# Recognition of Hyalella azteca Protein C10 by a nanobody

The target is Protein C10 from Hyalella azteca: MAKPVKLTCAQAKECLTTVLDWVRDDAARDAGVAELVPPGSVEEAREAAGNDMVALMTRVYPIIATLTSAAIVPLGYPKDGSGVLQFERAVQSLLPQDAELARLHSELRSYYLPAVVFPPPHSTSPNP

The starting binder is a 119-residue nanobody: QVQLQESGGGLVQAGGSLRLSCAASGIISMDLFMAWYRQTPGKQRERIAIIVMEGIIDYVDSVKGRFTISRDDAKNTMYLQMNSLIPEDTAVYYCNLGIYPNFKARDFWGRGTQVTVSS

Co-folded model of the target and the binder:
């Protein structure tokens, strides 16, 4: 069994920052990424999904996963969903160590999970 | 090829309980969600419970506090514990699994199981 990628907090933050830039700004995507995720795709998917969890998972999350895969393949992750899963597991294990990483991770997740289900970043205690 | 097998439906008295199971077989990778829907004749199928990645769960108001969704990852099985059943819960119950191999979402449905709640 091949050894997993050893991910640092700095690498994780760099990857998540890159993905967030791509999600927020079509112009931030280079030509290869723009071919995979055309301009307007994230906004169209979010509008179509609204706050419906199934629609968010089926319309928005695969786009986010595609962008994440593109950002993490240079680190040695597999170029498929298993790479994204390995990266997510690695990031999860690092969250307790780095508040900025936790903030970036939460912000990215807010694109495909409804705000009611997840509190905004920097909140660890939901109100009553 | 993913296949879903539901079990646990049947006839139950009002106030009673049932536990539905949905066993998933085949190659399951990159699951997005598992959900329960129900449908009465002449009405649209309604999602009543969902569990997404990382264990995030949501319910429709009409079942909150009475129904509990859970999953057993070792068995690739999702459950719906239904307590305090009322005749209005009578429906065909369907399980739904979403996955995203190769970054394209796909979903699969069980064949449905009848739940009948008698007065």
């Amino acid at each position: 069994m091949a050894k997993p990628v050893k991910l640092t907090c700095a690498q994780a933050k760099e990857c998540l920052t890159t993905v967030l830039d791509w999600v927020r700004d079509d112009a931030a995507r280079d030509a290869g990424v723009a071919e995979l995720v055309p301009p307007g795709s994230v906004e169209e998917a979010r509008e179509a999904a609204g706050n419906d969890m199934v629609a968010l998972m089926t319309r928005v999350y695969p786009i986010i996963a595609t962008l994440t895969s593109a950002a993490i393949v240079p680190l040695g992750y597999p170029k498929d969903g298993s790479g994204v899963l390995q990266f997510e597991r690695a990031v999860q294990s690092l969250l307790p160590q780095d508040a900025e990483l936790a903030r970036l991770h939460s912000e990215l997740r807010s694109y495909y999970l409804p705000a009611v289900v997840f509190p905004p970043p920097h909140s660890t205690s939901p109100n009553p | 090829q993913v296949q879903l097998q539901e079990s646990g439906g049947g006839l139950v008295q009002a106030g009673g309980s049932l536990r539905l199971s949905c066993a998933a077989s085949g190659i399951i990778s990159m699951d997005l969600f598992m959900a329960w829907y129900r449908q009465t004749p002449g009405k649209q199928r309604e999602r009543i419970a969902i569990i997404v990645m990382e264990g995030i769960i949501d319910y429709v108001d009409s079942v909150k506090g009475r129904f509990t969704i859970s999953r057993d990852d070792a068995k690739n099985t999702m459950y719906l514990q239904m307590n305090s059943l009322i005749p209005e819960d009578t429906a065909v119950y369907y399980c739904n699994l979403g996955i995203y191999p190769n970054f394209k979402a796909r979903d699969f449905w069980g064949r449905g199981t009848q739940v009948t709640v008698s007065s």

The site is mostly helical. Target residues M53, V54, M57, T58 and Y61 form a largely nonpolar surface, accompanied by a patch around A65, G81 and V84 and by charged residues including D52, E88, R89 and R109.

All structures and outcomes here come from computation, and none from experiment. Numbering is sequential along each chain and follows no antibody scheme. Every mutation is in the binder, and each mutant is made from and compared with the best design so far.

## 1. I50T

Framework residue I50 rests against target M53 and V54. The I50T mutant's predicted affinity is maintained. Threonine keeps only the contact with target M53, which suggests that a smaller branched side chain can suffice. With no gain, the mutation is not kept.

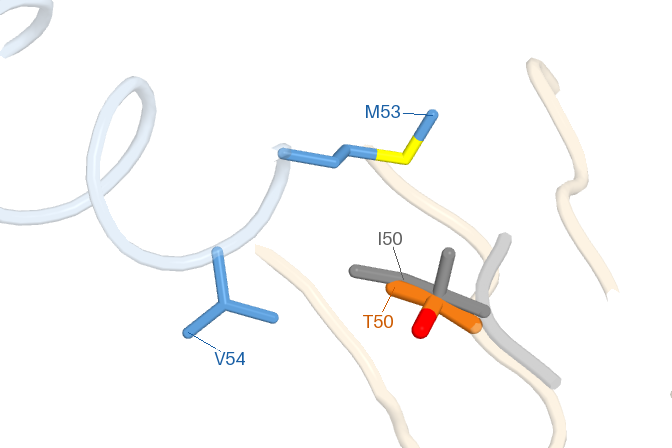
I50T beside target M53 and V54, with the old side chain gray, the new one orange and target residues blue. Dashes in these pictures mark polar contacts in a single prediction; the text follows the consensus of the predictions, so the two can differ.

## 2. E54K

In CDR2, E54 forms a salt bridge with target R109 but lies near the like-charged target E88. If E54K is introduced, binding is expected to weaken. Lysine finds no steady partner, so losing the bridge probably outweighs any relief from repulsion.

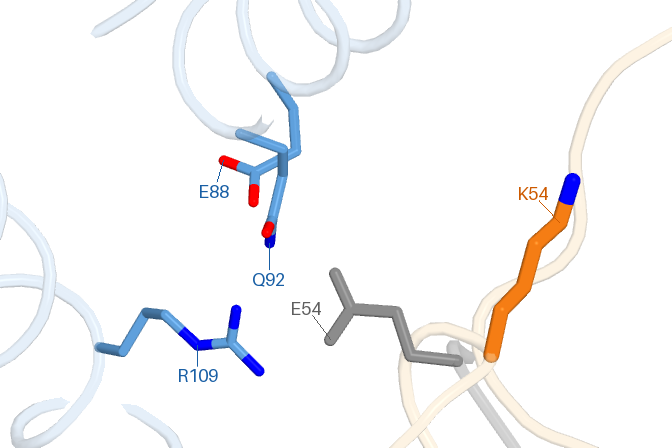
E54K with target E88, Q92 and R109.

## 3. L32F

L32, in CDR1, touches target M57, T58 and Y61. The modelled effect of L32F is probably neutral. Phenylalanine makes no steady contact, but binder D31 gains a hydrogen bond to target Y61, and binder Y100 gains one to the backbone of target M57. These may offset the loss. Leucine stays.

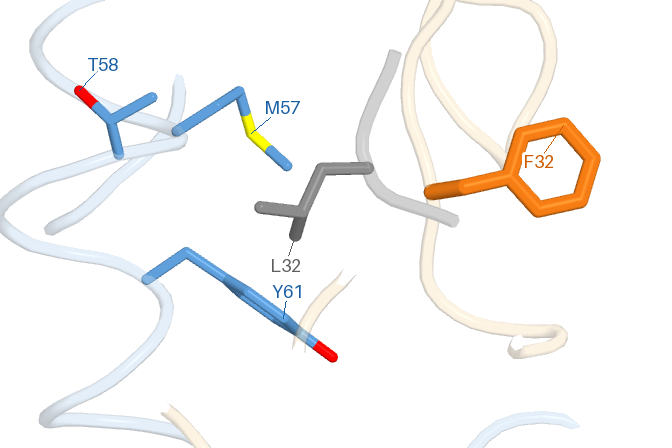
L32F with target M57, T58 and Y61.

## 4. V52F

V52, in CDR2, sits against target M53 and M57. With V52F, the predicted interaction is severely undermined. The ring reaches both methionines, but binder F33, I50 and A105 each lose a contact. Extra bulk here seems to push neighbouring residues off the target.

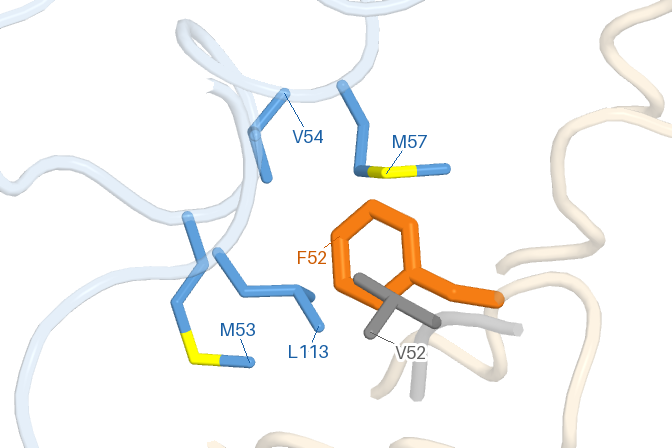
V52F with target M53, V54, M57 and L113.

## 5. I50H and F103L

Binder I50 touches target M53 and V54, while F103, in CDR3, lies against target A65, T66, S69, D80, G81 and V84. This double mutant is predicted to bind far less avidly than the best design so far. Histidine retains only target M53, and leucine only target D80. Losing the ring's broad packing is a plausible cause, but the two mutations cannot be separated.

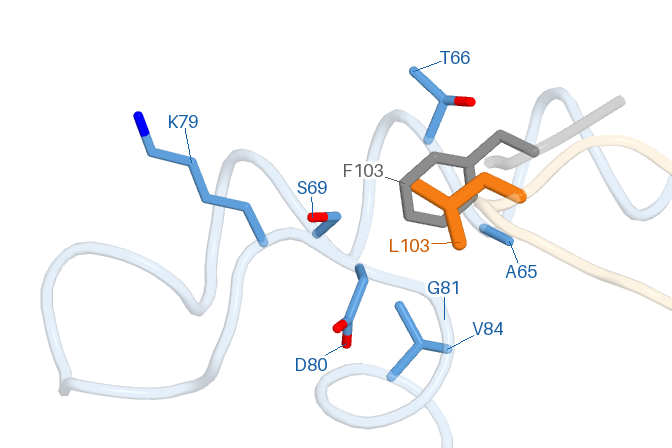
F103L with target A65, T66, S69, K79, D80, G81 and V84.

## 6. I50K and F103Y

This pair puts a charge at binder position 50, beside target M53 and V54, and adds a hydroxyl to the ring facing the target's A65 patch. Per the model, it probably lowers affinity sharply. No reliable bound arrangement emerges, so the new contacts are unknown. Burying either polar group could be costly.

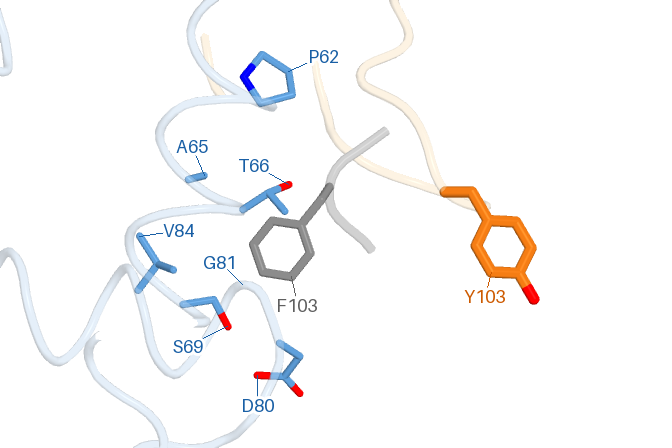
F103Y, laid onto the earlier design's pose, with target P62, A65, T66, S69, D80, G81 and V84.

## 7. Y100G

Y100, in CDR3, leans on target Y61 and hydrogen-bonds to it. The Y100G mutant's computed affinity falls steeply. Glycine holds no steady contact, and the likely cost is lost aromatic packing, perhaps together with a floppier loop.

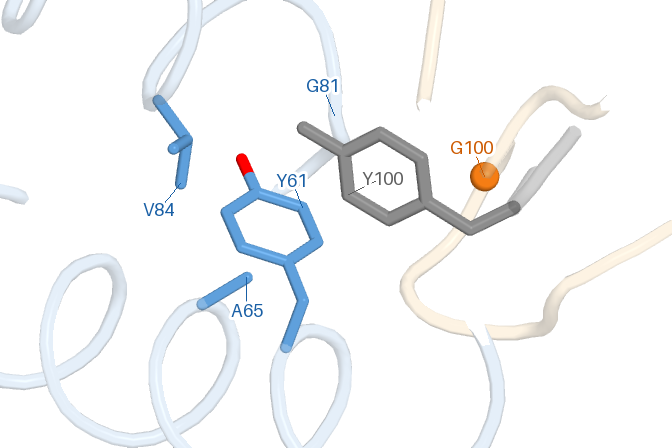
Y100G with target Y61, A65, G81 and V84.

## 8. G55D and D58Q

In CDR2, G55 has no steady target contact and D58 touches target M53. If G55D and D58Q are introduced, binding is predicted to improve. Binder D55 forms a salt bridge with target R109, and binder E54 gains one with target R89. Glutamine keeps the contact with target M53, while binder M30 leaves target L85.

In effect, a negative charge moves from beside a methionine to beside an arginine, which plausibly suits both places. Neither mutation can be credited alone, and both are carried forward.

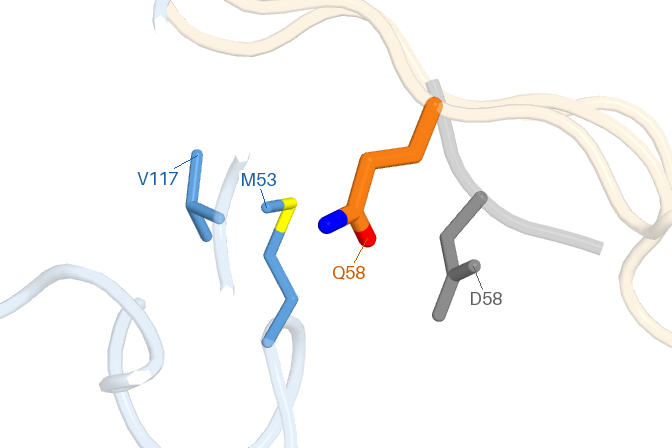
D58Q with target M53 and V117.

## 9. M53L

The binder's own M53, in CDR2, now touches target M57, Y61 and Y112. The modelled effect of M53L is a probable improvement. Leucine meets the same residues, so the contacts do not explain the gain, though a less flexible side chain may cost less to hold in place. M53L is carried forward too.

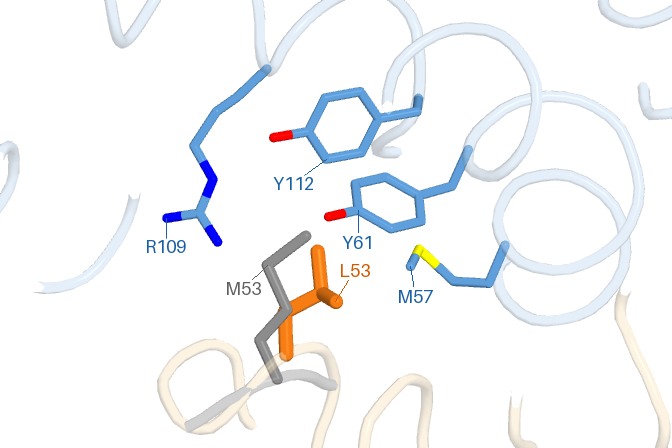
M53L with target M57, Y61, R109 and Y112.

## 10. F103G

Binder F103 still spans target A65, T66, S69, D80, G81 and V84. Owing to F103G, the computed interaction is greatly weakened. Glycine merely grazes target P62, and new contacts between binder Y100 and that proline do not compensate. This single mutation points to the ring as an anchor.

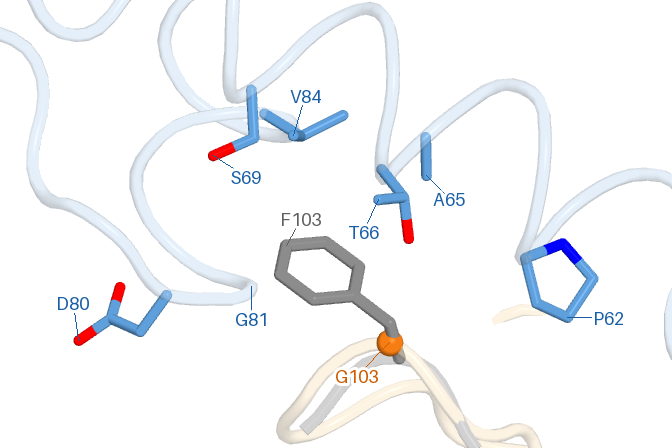
F103G with target P62, A65, T66, S69, D80, G81 and V84.

## 11. I50Y

In the best design so far, binder I50 touches only target M53. The I50Y mutant is expected to bind much less avidly. Tyrosine keeps that contact, but binder I56 loses target F118. The ring may be too large for the space, although the contacts alone do not explain so great a drop.

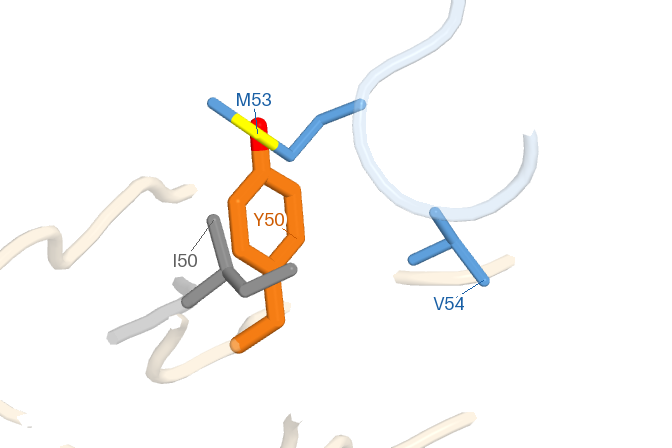
I50Y with target M53 and V54.

## 12. I50A

Here the isoleucine against target M53 is cut back to a methyl group. According to the model, I50A probably lowers affinity. Alanine makes no steady contact, and binder I56 again loses target F118. Unlike threonine, alanine appears too short to reach the methionine.

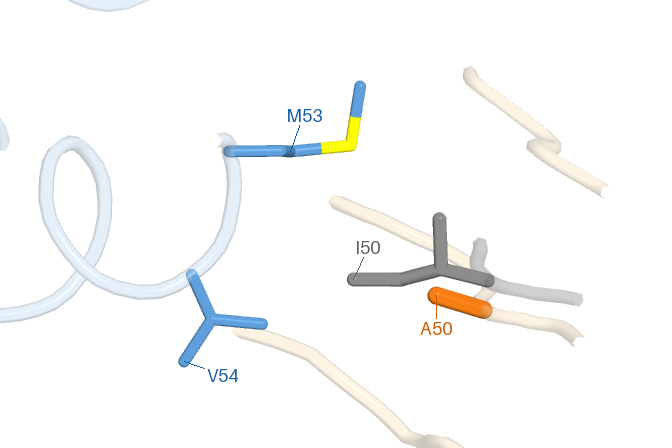
I50A with target M53 and V54.

## 13. E54Y

Binder E54 now lies against target L85 and pairs with target R89. The E54Y mutant's predicted affinity decreases. Tyrosine preserves the packing but not the salt bridge, and binder I56 parts from target F118. Packing apparently cannot replace the charge.

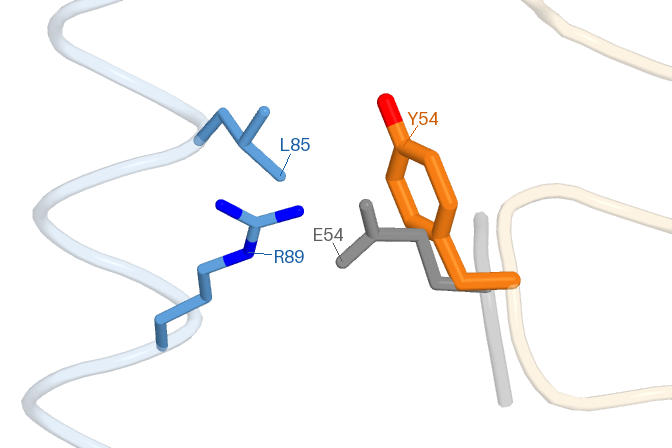
E54Y with target L85 and R89.

## 14. E54V

Valine replaces the same glutamate, which meets target L85 and R89. If E54V is introduced, binding is predicted to weaken. Valine holds neither contact. Together with the lysine and tyrosine mutants, this suggests that the position favors a negative charge.

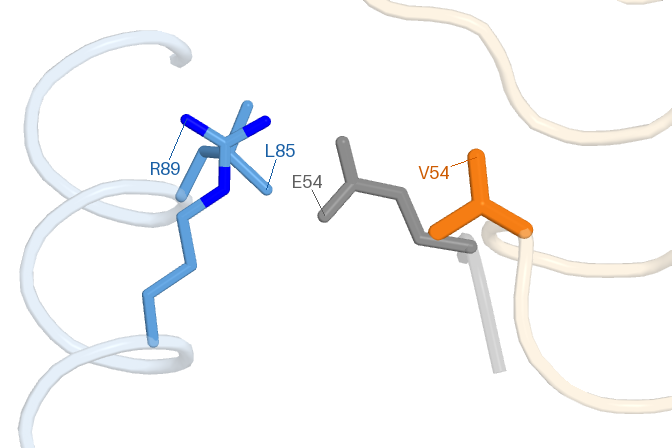
E54V with target L85 and R89.

## 15. S29L and F103G

S29, in CDR1, has no steady partner, whereas binder F103 covers the patch around target A65 and V84. The computed effect of this pair is a probable large impairment. Neither new residue engages the target steadily, and binder I56 loses target F118. Because F103G alone has a large effect, the missing ring is probably explanation enough; the effect of S29L by itself is unknown.

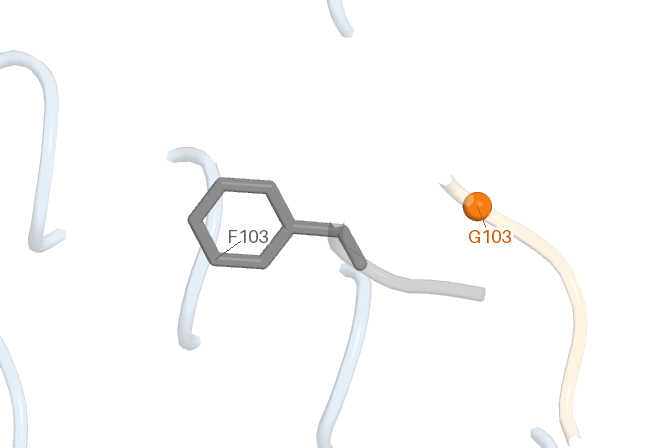
F103G, with the old binder laid onto the new pose and no target residue near enough to draw.

## What the target wants from a binder

The best design overall carries M53L, G55D and D58Q: QVQLQESGGGLVQAGGSLRLSCAASGIISMDLFMAWYRQTPGKQRERIAIIVLEDIIQYVDSVKGRFTISRDDAKNTMYLQMNSLIPEDTAVYYCNLGIYPNFKARDFWGRGTQVTVSS

It is predicted to bind better than the starting design, and its interface is modelled with confidence.

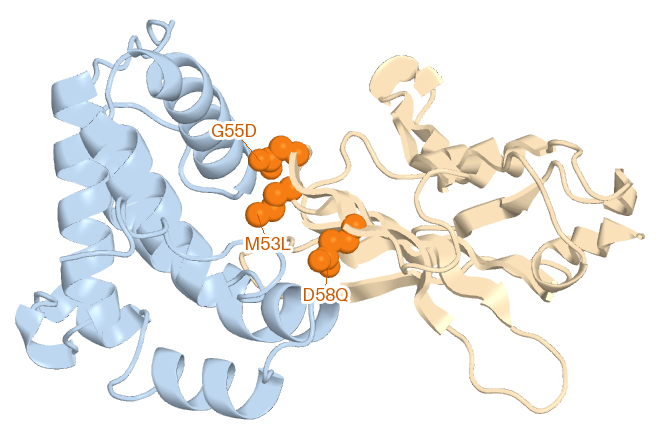
The final complex, with the target pale blue, the binder pale orange and side chains that differ from the start as orange spheres.

The predictions favor two aromatic anchors in CDR3: F103 on the patch around target A65 and V84, and Y100 against target Y61. In CDR2 they favor acidic residues facing the target's arginines, with E54 pairing with target R89, and D55 pairing with target R109 while hydrogen-bonding to target Q92. Support for D55 comes only jointly with the neutral binder Q58, which touches target M53 and V117.

Against the target's methionines, medium-sized aliphatic side chains fare well, namely binder I50, V52 and L53. In the starting design, threonine at position 50 and phenylalanine at 32 are tolerated without gain. Binder F33, I56 and A105 add packing, and binder R47 pairs with target D52, but their importance is untested.

The predictions disfavor aromatic bulk at binder positions 50 and 52, alanine at 50, loss of the negative charge at 54, and removal of the ring at 100 or 103.